Nanobody designs against UPF0102 protein COU35_05035: notebook of single replacements

The target was UPF0102 protein COU35_05035 from Candidatus Magasanikbacteria; the sequence used may be one domain of it.

Target sequence: MYKGGNMQTQKQRIGAWGEEIATRFLIQKGYHVVSRNFRTPMGELDLVGWHEKKLFGRTLCFVEVKTRGSHKESGARATNRYEKMRAFERAAKAFCLAYQIDMDKTPIQFEHMTIMGSPGRATARVQHLIIPMQ

Starting nanobody, numbered sequentially along the chain: QVQLQESGGGSVQPGGSLTLSCAASGYTFDAARSGWFRQAPGKENEGVAAIEVERGTKTYADSVKGRFTISRDNAKDTVYLRMNSLKPEDTAIYYCASIFRSRAARMRLFYWGQGTQVTVSS

The predicted pose of the binder on its target:
């Protein structure tokens, strides 16, 4: 057994923890989460849920979840914002096709959550962008 | 890219009036529904008023019926919220929101603005 396990296993545990925190947060906010880790050839969707927007009706929300520790985090950001958004859009369309959701009648919202903390801590800080991604 | 910009917020005494405006820019395409949400400290967003663009149907939260009026300028992509008889419980950040058709994504997207503060206190 390797000391501290391999890097990929640690990242998987932190990511799974972050998504669980995000899921609980969304449920407390009145979301009905219907999918986690939905994979398509077009991309991945971390969380998908319905959220009632009173007076506007039910909105299908696609939520990207990022988990951050207290250390500096840097990653390859070669993909521009346009390409990232198009991938997100394509994955959302694949989801709607798979679940026979009528995109002409169903409002969509893209969301971003950042979970700050680590497994084993008593609390985690959550940032939730409640406006559509640009 | 659609941008929604609220204006008209501020401080007012109970019983006072304010009118909020929400201007859409960057995208002037078919809004299907536009309206207002508000968020008081420590609370979830609450829908306040909405207008269906095609039929002009107006819908209000029970807490504001008779006091607030939503309207839309047909010539502009501007939505208004006229707020009369304001109460301390109306204190909140008010967000404009719209459902627009995105040509790039070929889907209906829910957009909302950055918010404008309304404070009702003596």
């Amino acid at each position: 057994m390797y000391k501290g396990g391999n890097m990929q296993t640690q990242k998987q545990r932190i990511g799974a923890w972050g998504e669980e925190i995000a899921t609980r947060f969304l449920i407390q906010k009145g979301y009905h989460v219907v999918s986690r880790n939905f994979r398509t050839p077009m991309g991945e969707l971390d969380l998908v849920g319905w959220h009632e927007k009173k007076l506007f009706g039910r909105t299908l929300c696609f939520v990207e979840v990022k988990t951050r520790g207290s250390h500096k985090e840097s990653g390859a950001r070669a993909t521009n914002r346009y390409e990232k958004m198009r991938a997100f859009e394509r994955a959302a369309k694949a989801f709607c096709l798979a679940y026979q959701i009528d995109m002409d009648k169903t409002p969509i919202q893209f969301e971003h959550m950042t979970i700050m903390g680590s497994p084993g801590r008593a609390t985690a800080r959550v940032q939730h962008l409640i406006i559509p991604m640009q | 890219q659609v941008q929604l910009q609220e204006s008209g917020g501020g401080s007012v005494q109970p019983g006072g009036s304010l009118t909020l405006s929400c201007a859409a820019s960057g995208y002037t395409f078919d809004a299907a529904r536009s309206g207002w949400f508000r968020q008081a400290p420590g609370k979830e967003n609450e829908g306040v008023a909405a207008i269906e663009v095609e039929r002009g149907t107006k819908t209000y939260a029970d807490s504001v019926k008779g006091r607030f009026t939503i309207s839309r300028d047909n010539a502009k992509d501007t939505v208004y919220l006229r707020m009369n008889s304001l109460k301390p419980e109306d204190t909140a950040i008010y967000y404009c929101a719209s459902i627009f058709r995105s040509r790039a994504a070929r889907m209906r997207l829910f957009y909302w603005g950055q918010g404008t503060q309304v404070t009702v206190s003596s």

Every structure and every binding effect described here was computed; nothing was measured.

1. The first design carried L to E at position 109 of the nanobody, in CDR3. It was predicted to weaken binding relative to the starting design, which therefore remained the working design. L109 had rested against I108 and F110 of the target, a greasy side chain on greasy neighbors. E109 still touched target I108 and also reached M133, but its negative charge now lay close to the target's E89. Repulsion between the two like charges, along with the loss of an oily contact, probably accounts for the result.

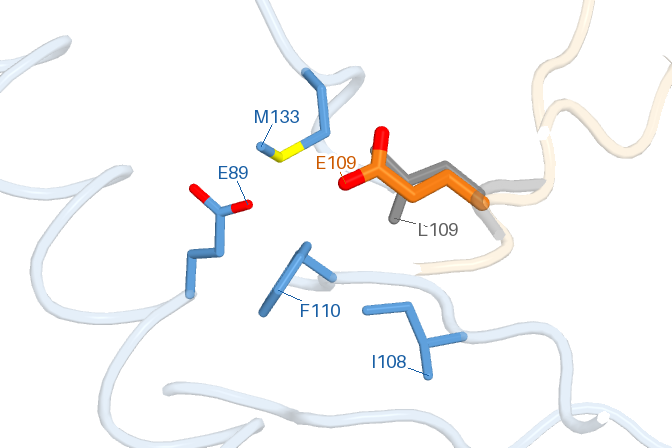
L109E in close-up, with the old side chain in gray, the new one in orange and target residues E89, I108, F110 and M133 in blue. The close-ups each come from a single predicted structure, whose polar contacts are dashed; the text follows the consensus of the predictions, so the two can differ.

2. Next came M to F at position 107, also in CDR3. The calculation disfavored this replacement, and the working design was kept. M107 had sat among K93, M103, I108 and F110 of the target. F107 held on to the first three of these and added E89 and A92, but it no longer met target F110. Nearby, the hydrogen bond from the backbone of the nanobody's A105 to target K93 disappeared. The count of neighbors did not fall, so a likely reason is that the bulkier, more rigid aromatic ring fitted this site less easily than flexible methionine.

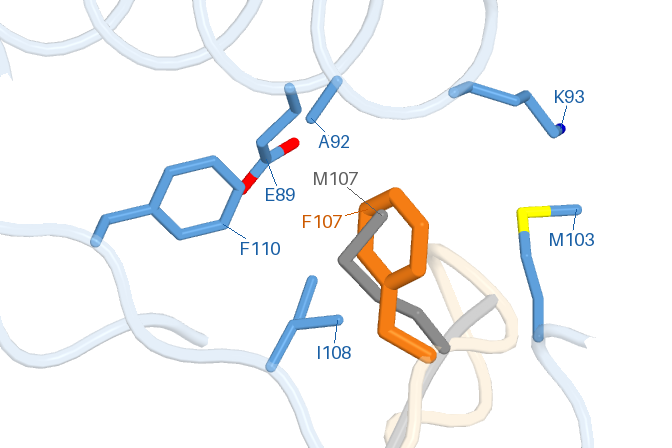
M107F in close-up, with target residues E89, A92, K93, M103, I108 and F110.

3. The third design replaced G with V at position 35, in CDR1. Binding was predicted to be strongly diminished, and the working design did not change. G35 had made only slight contact with the target's F56. With V35 the model gave no placement on the target that could be trusted, so there are no new contacts to interpret. Glycine has no side chain, and valine adds a branched one; the extra bulk may have been too much for a position so near the interface.

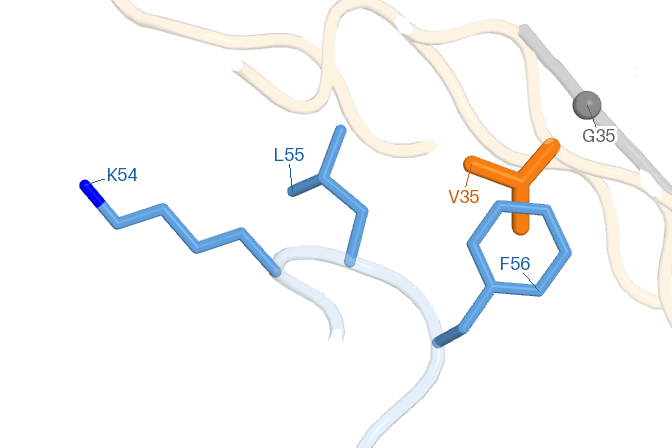
G35V in close-up, the variant laid onto the earlier design's pose, with target residues K54, L55 and F56.

4. Attention moved to position 108 in CDR3, where R was changed to N. This replacement was predicted to strengthen binding, and the design carrying it became the working design. R108 had used its side chain to hydrogen-bond the backbone of target D104, while lying against D104 and K105. N108 bonded to the backbones of both M103 and D104, and the backbone pairing between position 108 and target I108 was preserved. Elsewhere in CDR3, the nanobody's R101 formed a salt bridge with D104. One plausible reason for the gain is that the smaller, neutral side chain kept the polar contact without placing a positive charge beside K105.

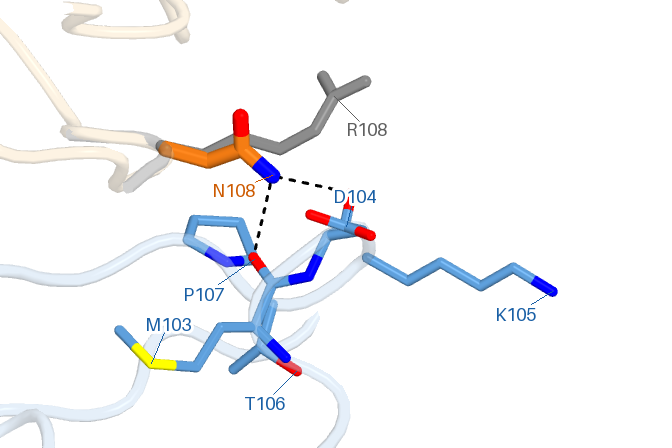
R108N in close-up, with target residues M103, D104, K105, T106 and P107.

5. With N108 in place, R to G was tried at position 101, in CDR3. The design was predicted to bind less well than the working design, which was retained. R101 had been paired with target D104 through a salt bridge, opposite charges meeting. G101 had no side chain to offer and made no lasting contact with the target. The nanobody's T59, in CDR2, also lost its touch on target L55. Loss of the charge pair is the simplest explanation.

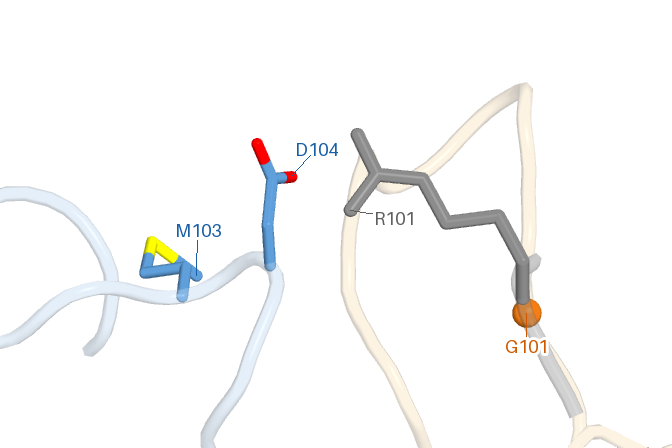
R101G in close-up, with target residues M103 and D104.

6. Position 107 was revisited, this time with M to G. The replacement was predicted to be severely deleterious, so methionine stayed in the working design. There M107 had touched E89, K93, M103, I108 and F110 of the target. G107 only grazed M103 and D104. The damage spread: the nanobody's Q1 left target Q134, R101 lost its salt bridge with D104, and A105 lost its backbone hydrogen bond to K93. A new contact between the nanobody's F110 and target P107 did not make up for this. Removing the whole side chain probably left the center of the site unfilled.

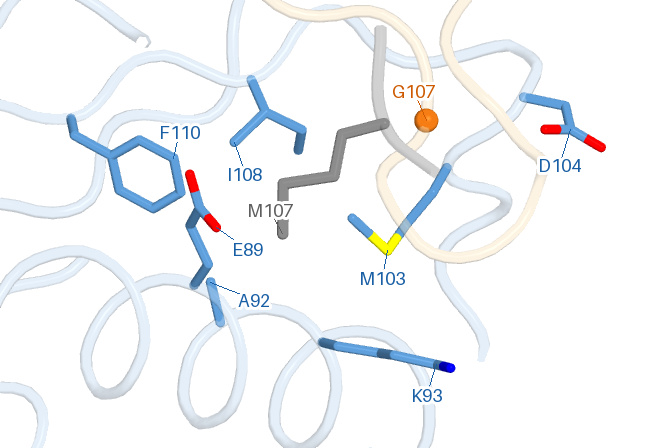
M107G in close-up, with target residues E89, A92, K93, M103, D104, I108 and F110.

7. S to Q at position 102, in CDR3, was predicted to be neutral. With no gain to carry forward, the working design stood. S102 had lightly brushed target Q134; the longer Q102 brushed both Q134 and M133, no more firmly. The nanobody's T59 lost its contact with target L55. Both side chains are polar and uncharged, and neither was well engaged, which fits the lack of any clear difference.

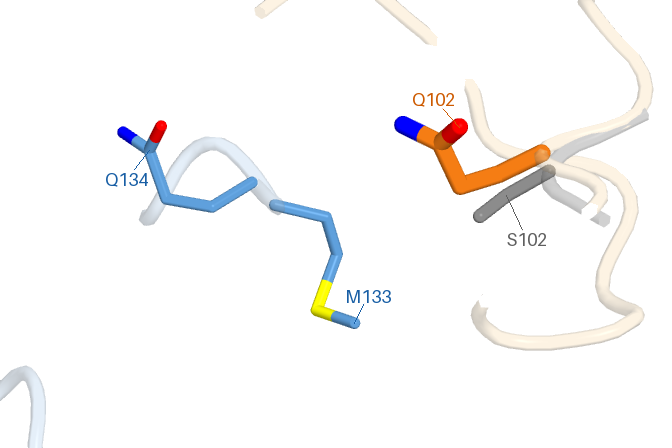
S102Q in close-up, with target residues M133 and Q134.

8. A third replacement at position 107 was M to K. Binding was predicted to fall sharply, and the working design kept its methionine. That side chain had been in contact with target E89, K93, M103, I108 and F110. For K107 the model produced no reliable placement, so its contacts cannot be described. A positive charge facing K93 in a largely greasy pocket is a probable cause, even though E89 is also nearby.

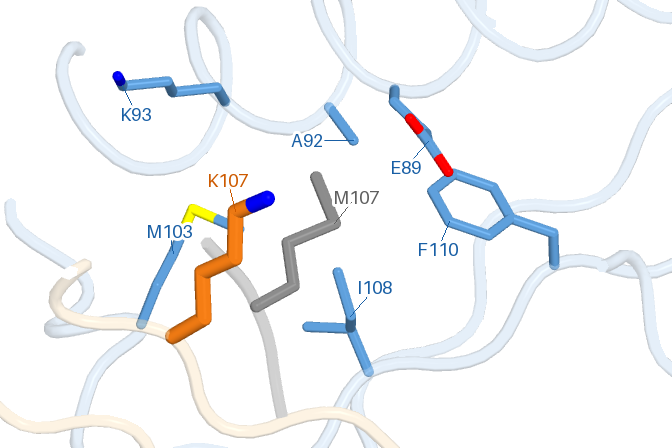
M107K in close-up, with target residues E89, A92, K93, M103, I108 and F110.

9. A to L at position 105, in CDR3, made no meaningful difference to predicted binding, and the working design was left alone. A105 had contributed a hydrogen bond from its backbone to target K93. L105 kept that bond, and its larger side chain also lay against E89. A greasy side chain against a charged one is unlikely to add much, which may be why the extra contact brought no predicted benefit.

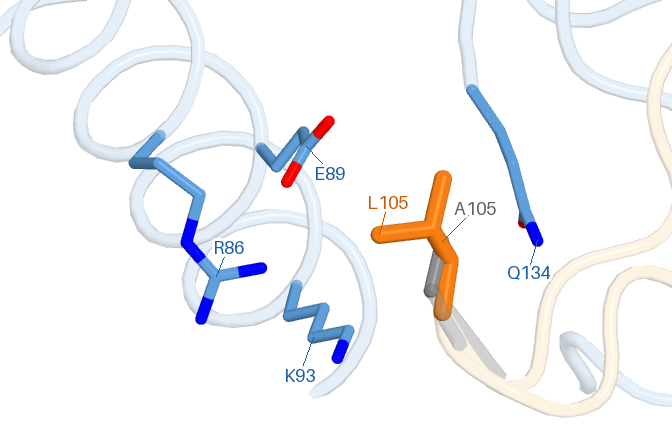
A105L in close-up, with target residues R86, E89, K93 and Q134.

10. The next design had A to L at position 32, in CDR1. It was favored by the calculation over the working design and took its place, now carrying both L32 and N108. Neither A32 nor L32 held any steady contact with the target. Elsewhere, the nanobody's Y111 came to rest on target P132, while N108 lost its hydrogen bond to the backbone of M103 and kept the one to D104. These small shifts do not explain the predicted gain, and its cause remains open.

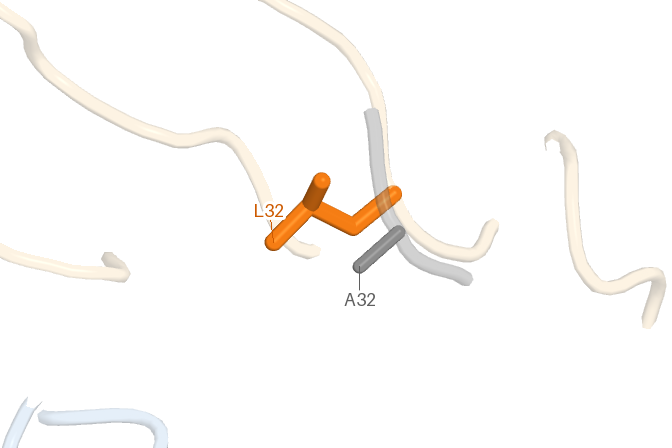
A32L in close-up; no target residue lies close enough to be drawn.

11. At position 99, in CDR3, I was replaced by R. The result was a large predicted loss of binding, and the working design was unchanged. I99 had nestled against F56 and P107 of the target. R99 still touched P107 and hydrogen-bonded to the backbone of F56, but its packing against F56 was gone. The nanobody's W112 also lost both its contact with K53 and its hydrogen bond to Q109. Several smaller contacts appeared, among them A97 on F56, without rescuing the design. A charged side chain is probably a poor substitute for a greasy one here.

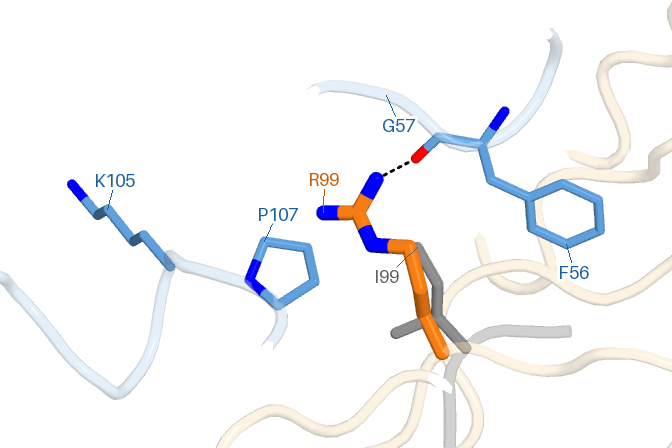
I99R in close-up, with target residues F56, G57, K105 and P107.

12. Position 107 was then changed from M to L. This design was predicted to bind about as well as the working design, which was kept. M107 had been touching E89, K93, M103 and F110 of the target; L107 held the first three and let go of F110. Around it, the nanobody's A97 gained F56, A105 gained E89 and F110 gained Q109, while W112 lost K53. Leucine is similar to methionine in size and greasiness, a reasonable explanation for the even result.

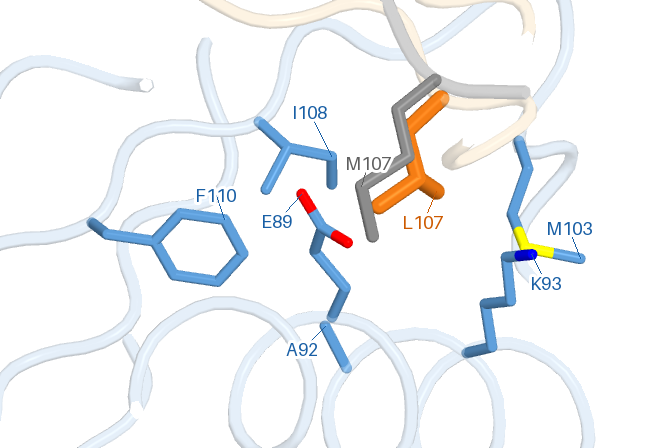
M107L in close-up, with target residues E89, A92, K93, M103, I108 and F110.

13. F to D at position 110, in CDR3, was predicted to diminish binding, and the working design held its place. The nanobody's F110 had lain against target K53 and F56. D110 formed a salt bridge with K53, hydrogen-bonded to the target's T59 and touched Q109, and the backbone pairing with I108 survived. Yet contact with F56 was lost at this position, and the nanobody's A50, L109 and Y111 each lost a contact as well. The new polar bonds apparently did not repay the loss of a large aromatic surface.

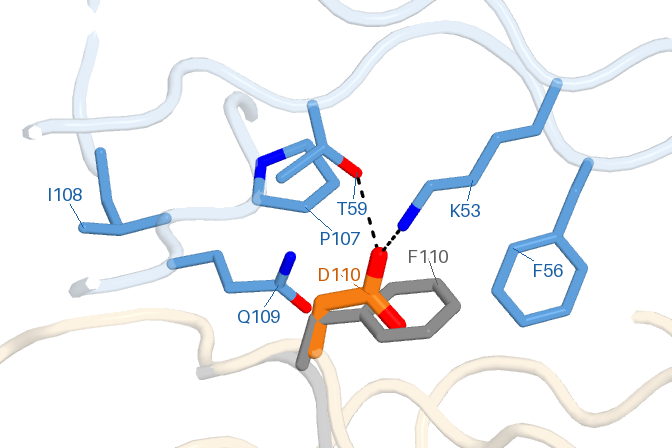
F110D in close-up, with target residues K53, F56, T59, P107, I108 and Q109.

14. N was turned back to R at position 108, now alongside L32. The replacement was predicted to be deleterious, and N108 remained in the working design. Both side chains hydrogen-bonded to the backbone of target D104, and both kept the backbone pairing with I108. R108 additionally lay along D104 and K105, while the nanobody's W112 lost its contact with K53. As before, a positive charge close to K105 may be what counts against arginine.

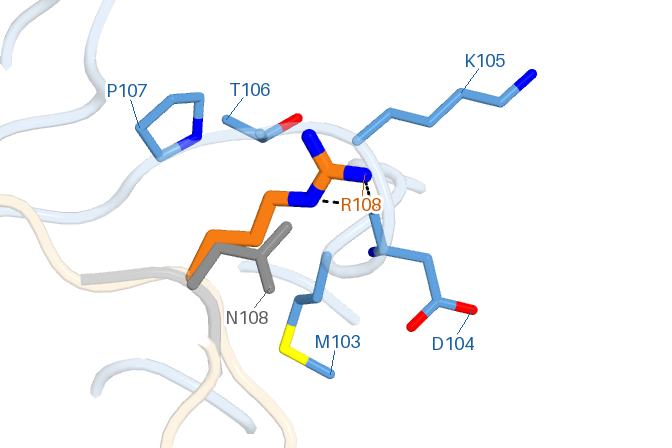
N108R in close-up, with target residues M103, D104, K105, T106 and P107.

15. In CDR2, T became N at position 59 of the nanobody. The calculation saw no real difference, and the working design was not altered. Threonine and asparagine alike made only glancing contact with target L55. Two contacts appeared elsewhere, M107 with I108 and Y111 with M133. Swapping one small polar side chain for another at the margin of the site would be expected to matter little.

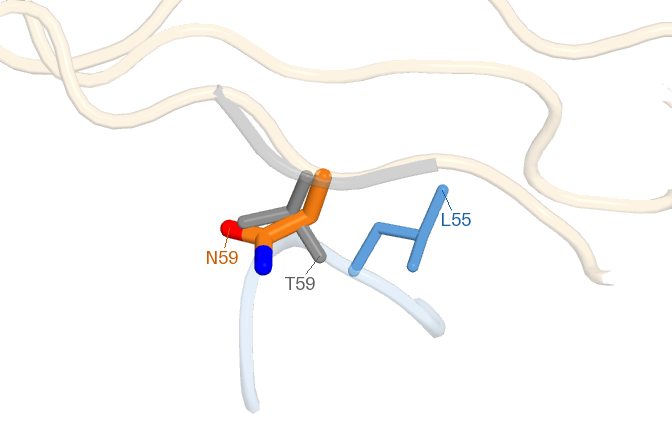
T59N in close-up, with target residue L55.

16. The design with Y to D at position 111, in CDR3, was predicted to be on a par with the working design, which again stayed as it was. Y111 had rested on target P132, whereas D111 had no steady partner. Losing that contact carried no visible predicted cost, so it was probably a minor one.

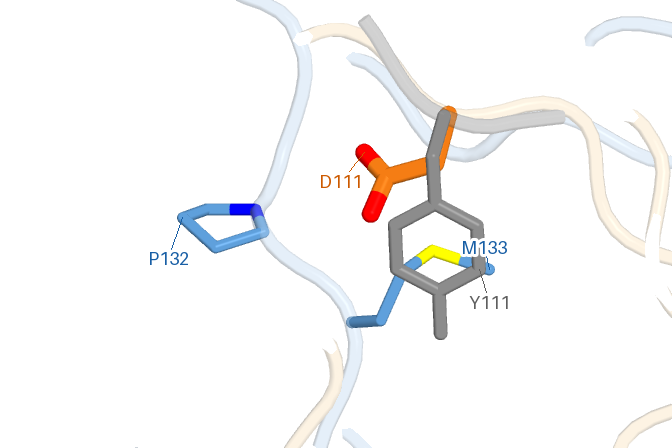
Y111D in close-up, with target residues P132 and M133.

The best design overall was therefore the starting nanobody with two replacements, A to L at position 32 and R to N at position 108. It was predicted to bind better than the start, with moderate confidence in its modelled interface.

Final nanobody: QVQLQESGGGSVQPGGSLTLSCAASGYTFDALRSGWFRQAPGKENEGVAAIEVERGTKTYADSVKGRFTISRDNAKDTVYLRMNSLKPEDTAIYYCASIFRSRAARMNLFYWGQGTQVTVSS

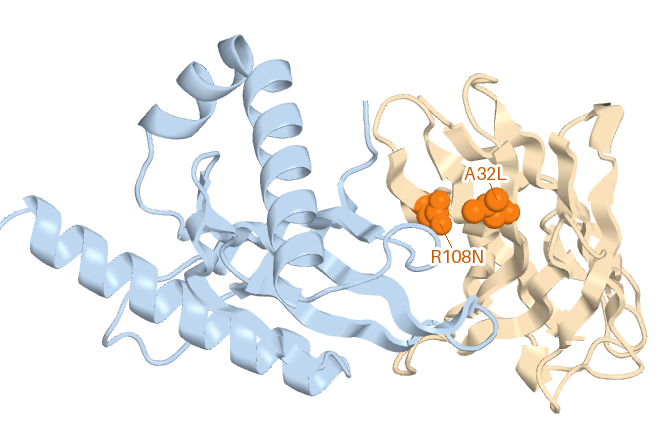
The whole final complex, with the target in pale blue, the nanobody in pale orange and the side chains that differ from the start shown as orange spheres.

What this target wants from a binder, as far as the predictions show, is a greasy CDR3 core with a few well-placed polar contacts. At position 107, beside target E89, K93 and M103, they favor a flexible, greasy side chain: methionine and leucine were equivalent, phenylalanine was worse, and glycine and lysine were much worse. Isoleucine at 99 and phenylalanine at 110 both meet target F56, and a charged replacement at either was disfavored, even when it formed new polar bonds. Position 109 is better greasy than negatively charged, given E89 nearby.

Near D104 and K105, the predictions favor asparagine over arginine at 108, a preference seen both with and without L32. They also favor arginine at 101, where it can pair with D104. Glycine should be kept at 35, since valine there was strongly disfavored. Leucine at 32 was preferred to alanine, for reasons the contacts do not reveal. Positions 59, 102, 105 and 111 tolerated the single replacement tried at each, which makes them reasonable places to vary the sequence for other purposes. The main things to avoid are charge in the greasy core, positive charge beside K105, and loss of the side chain at 107.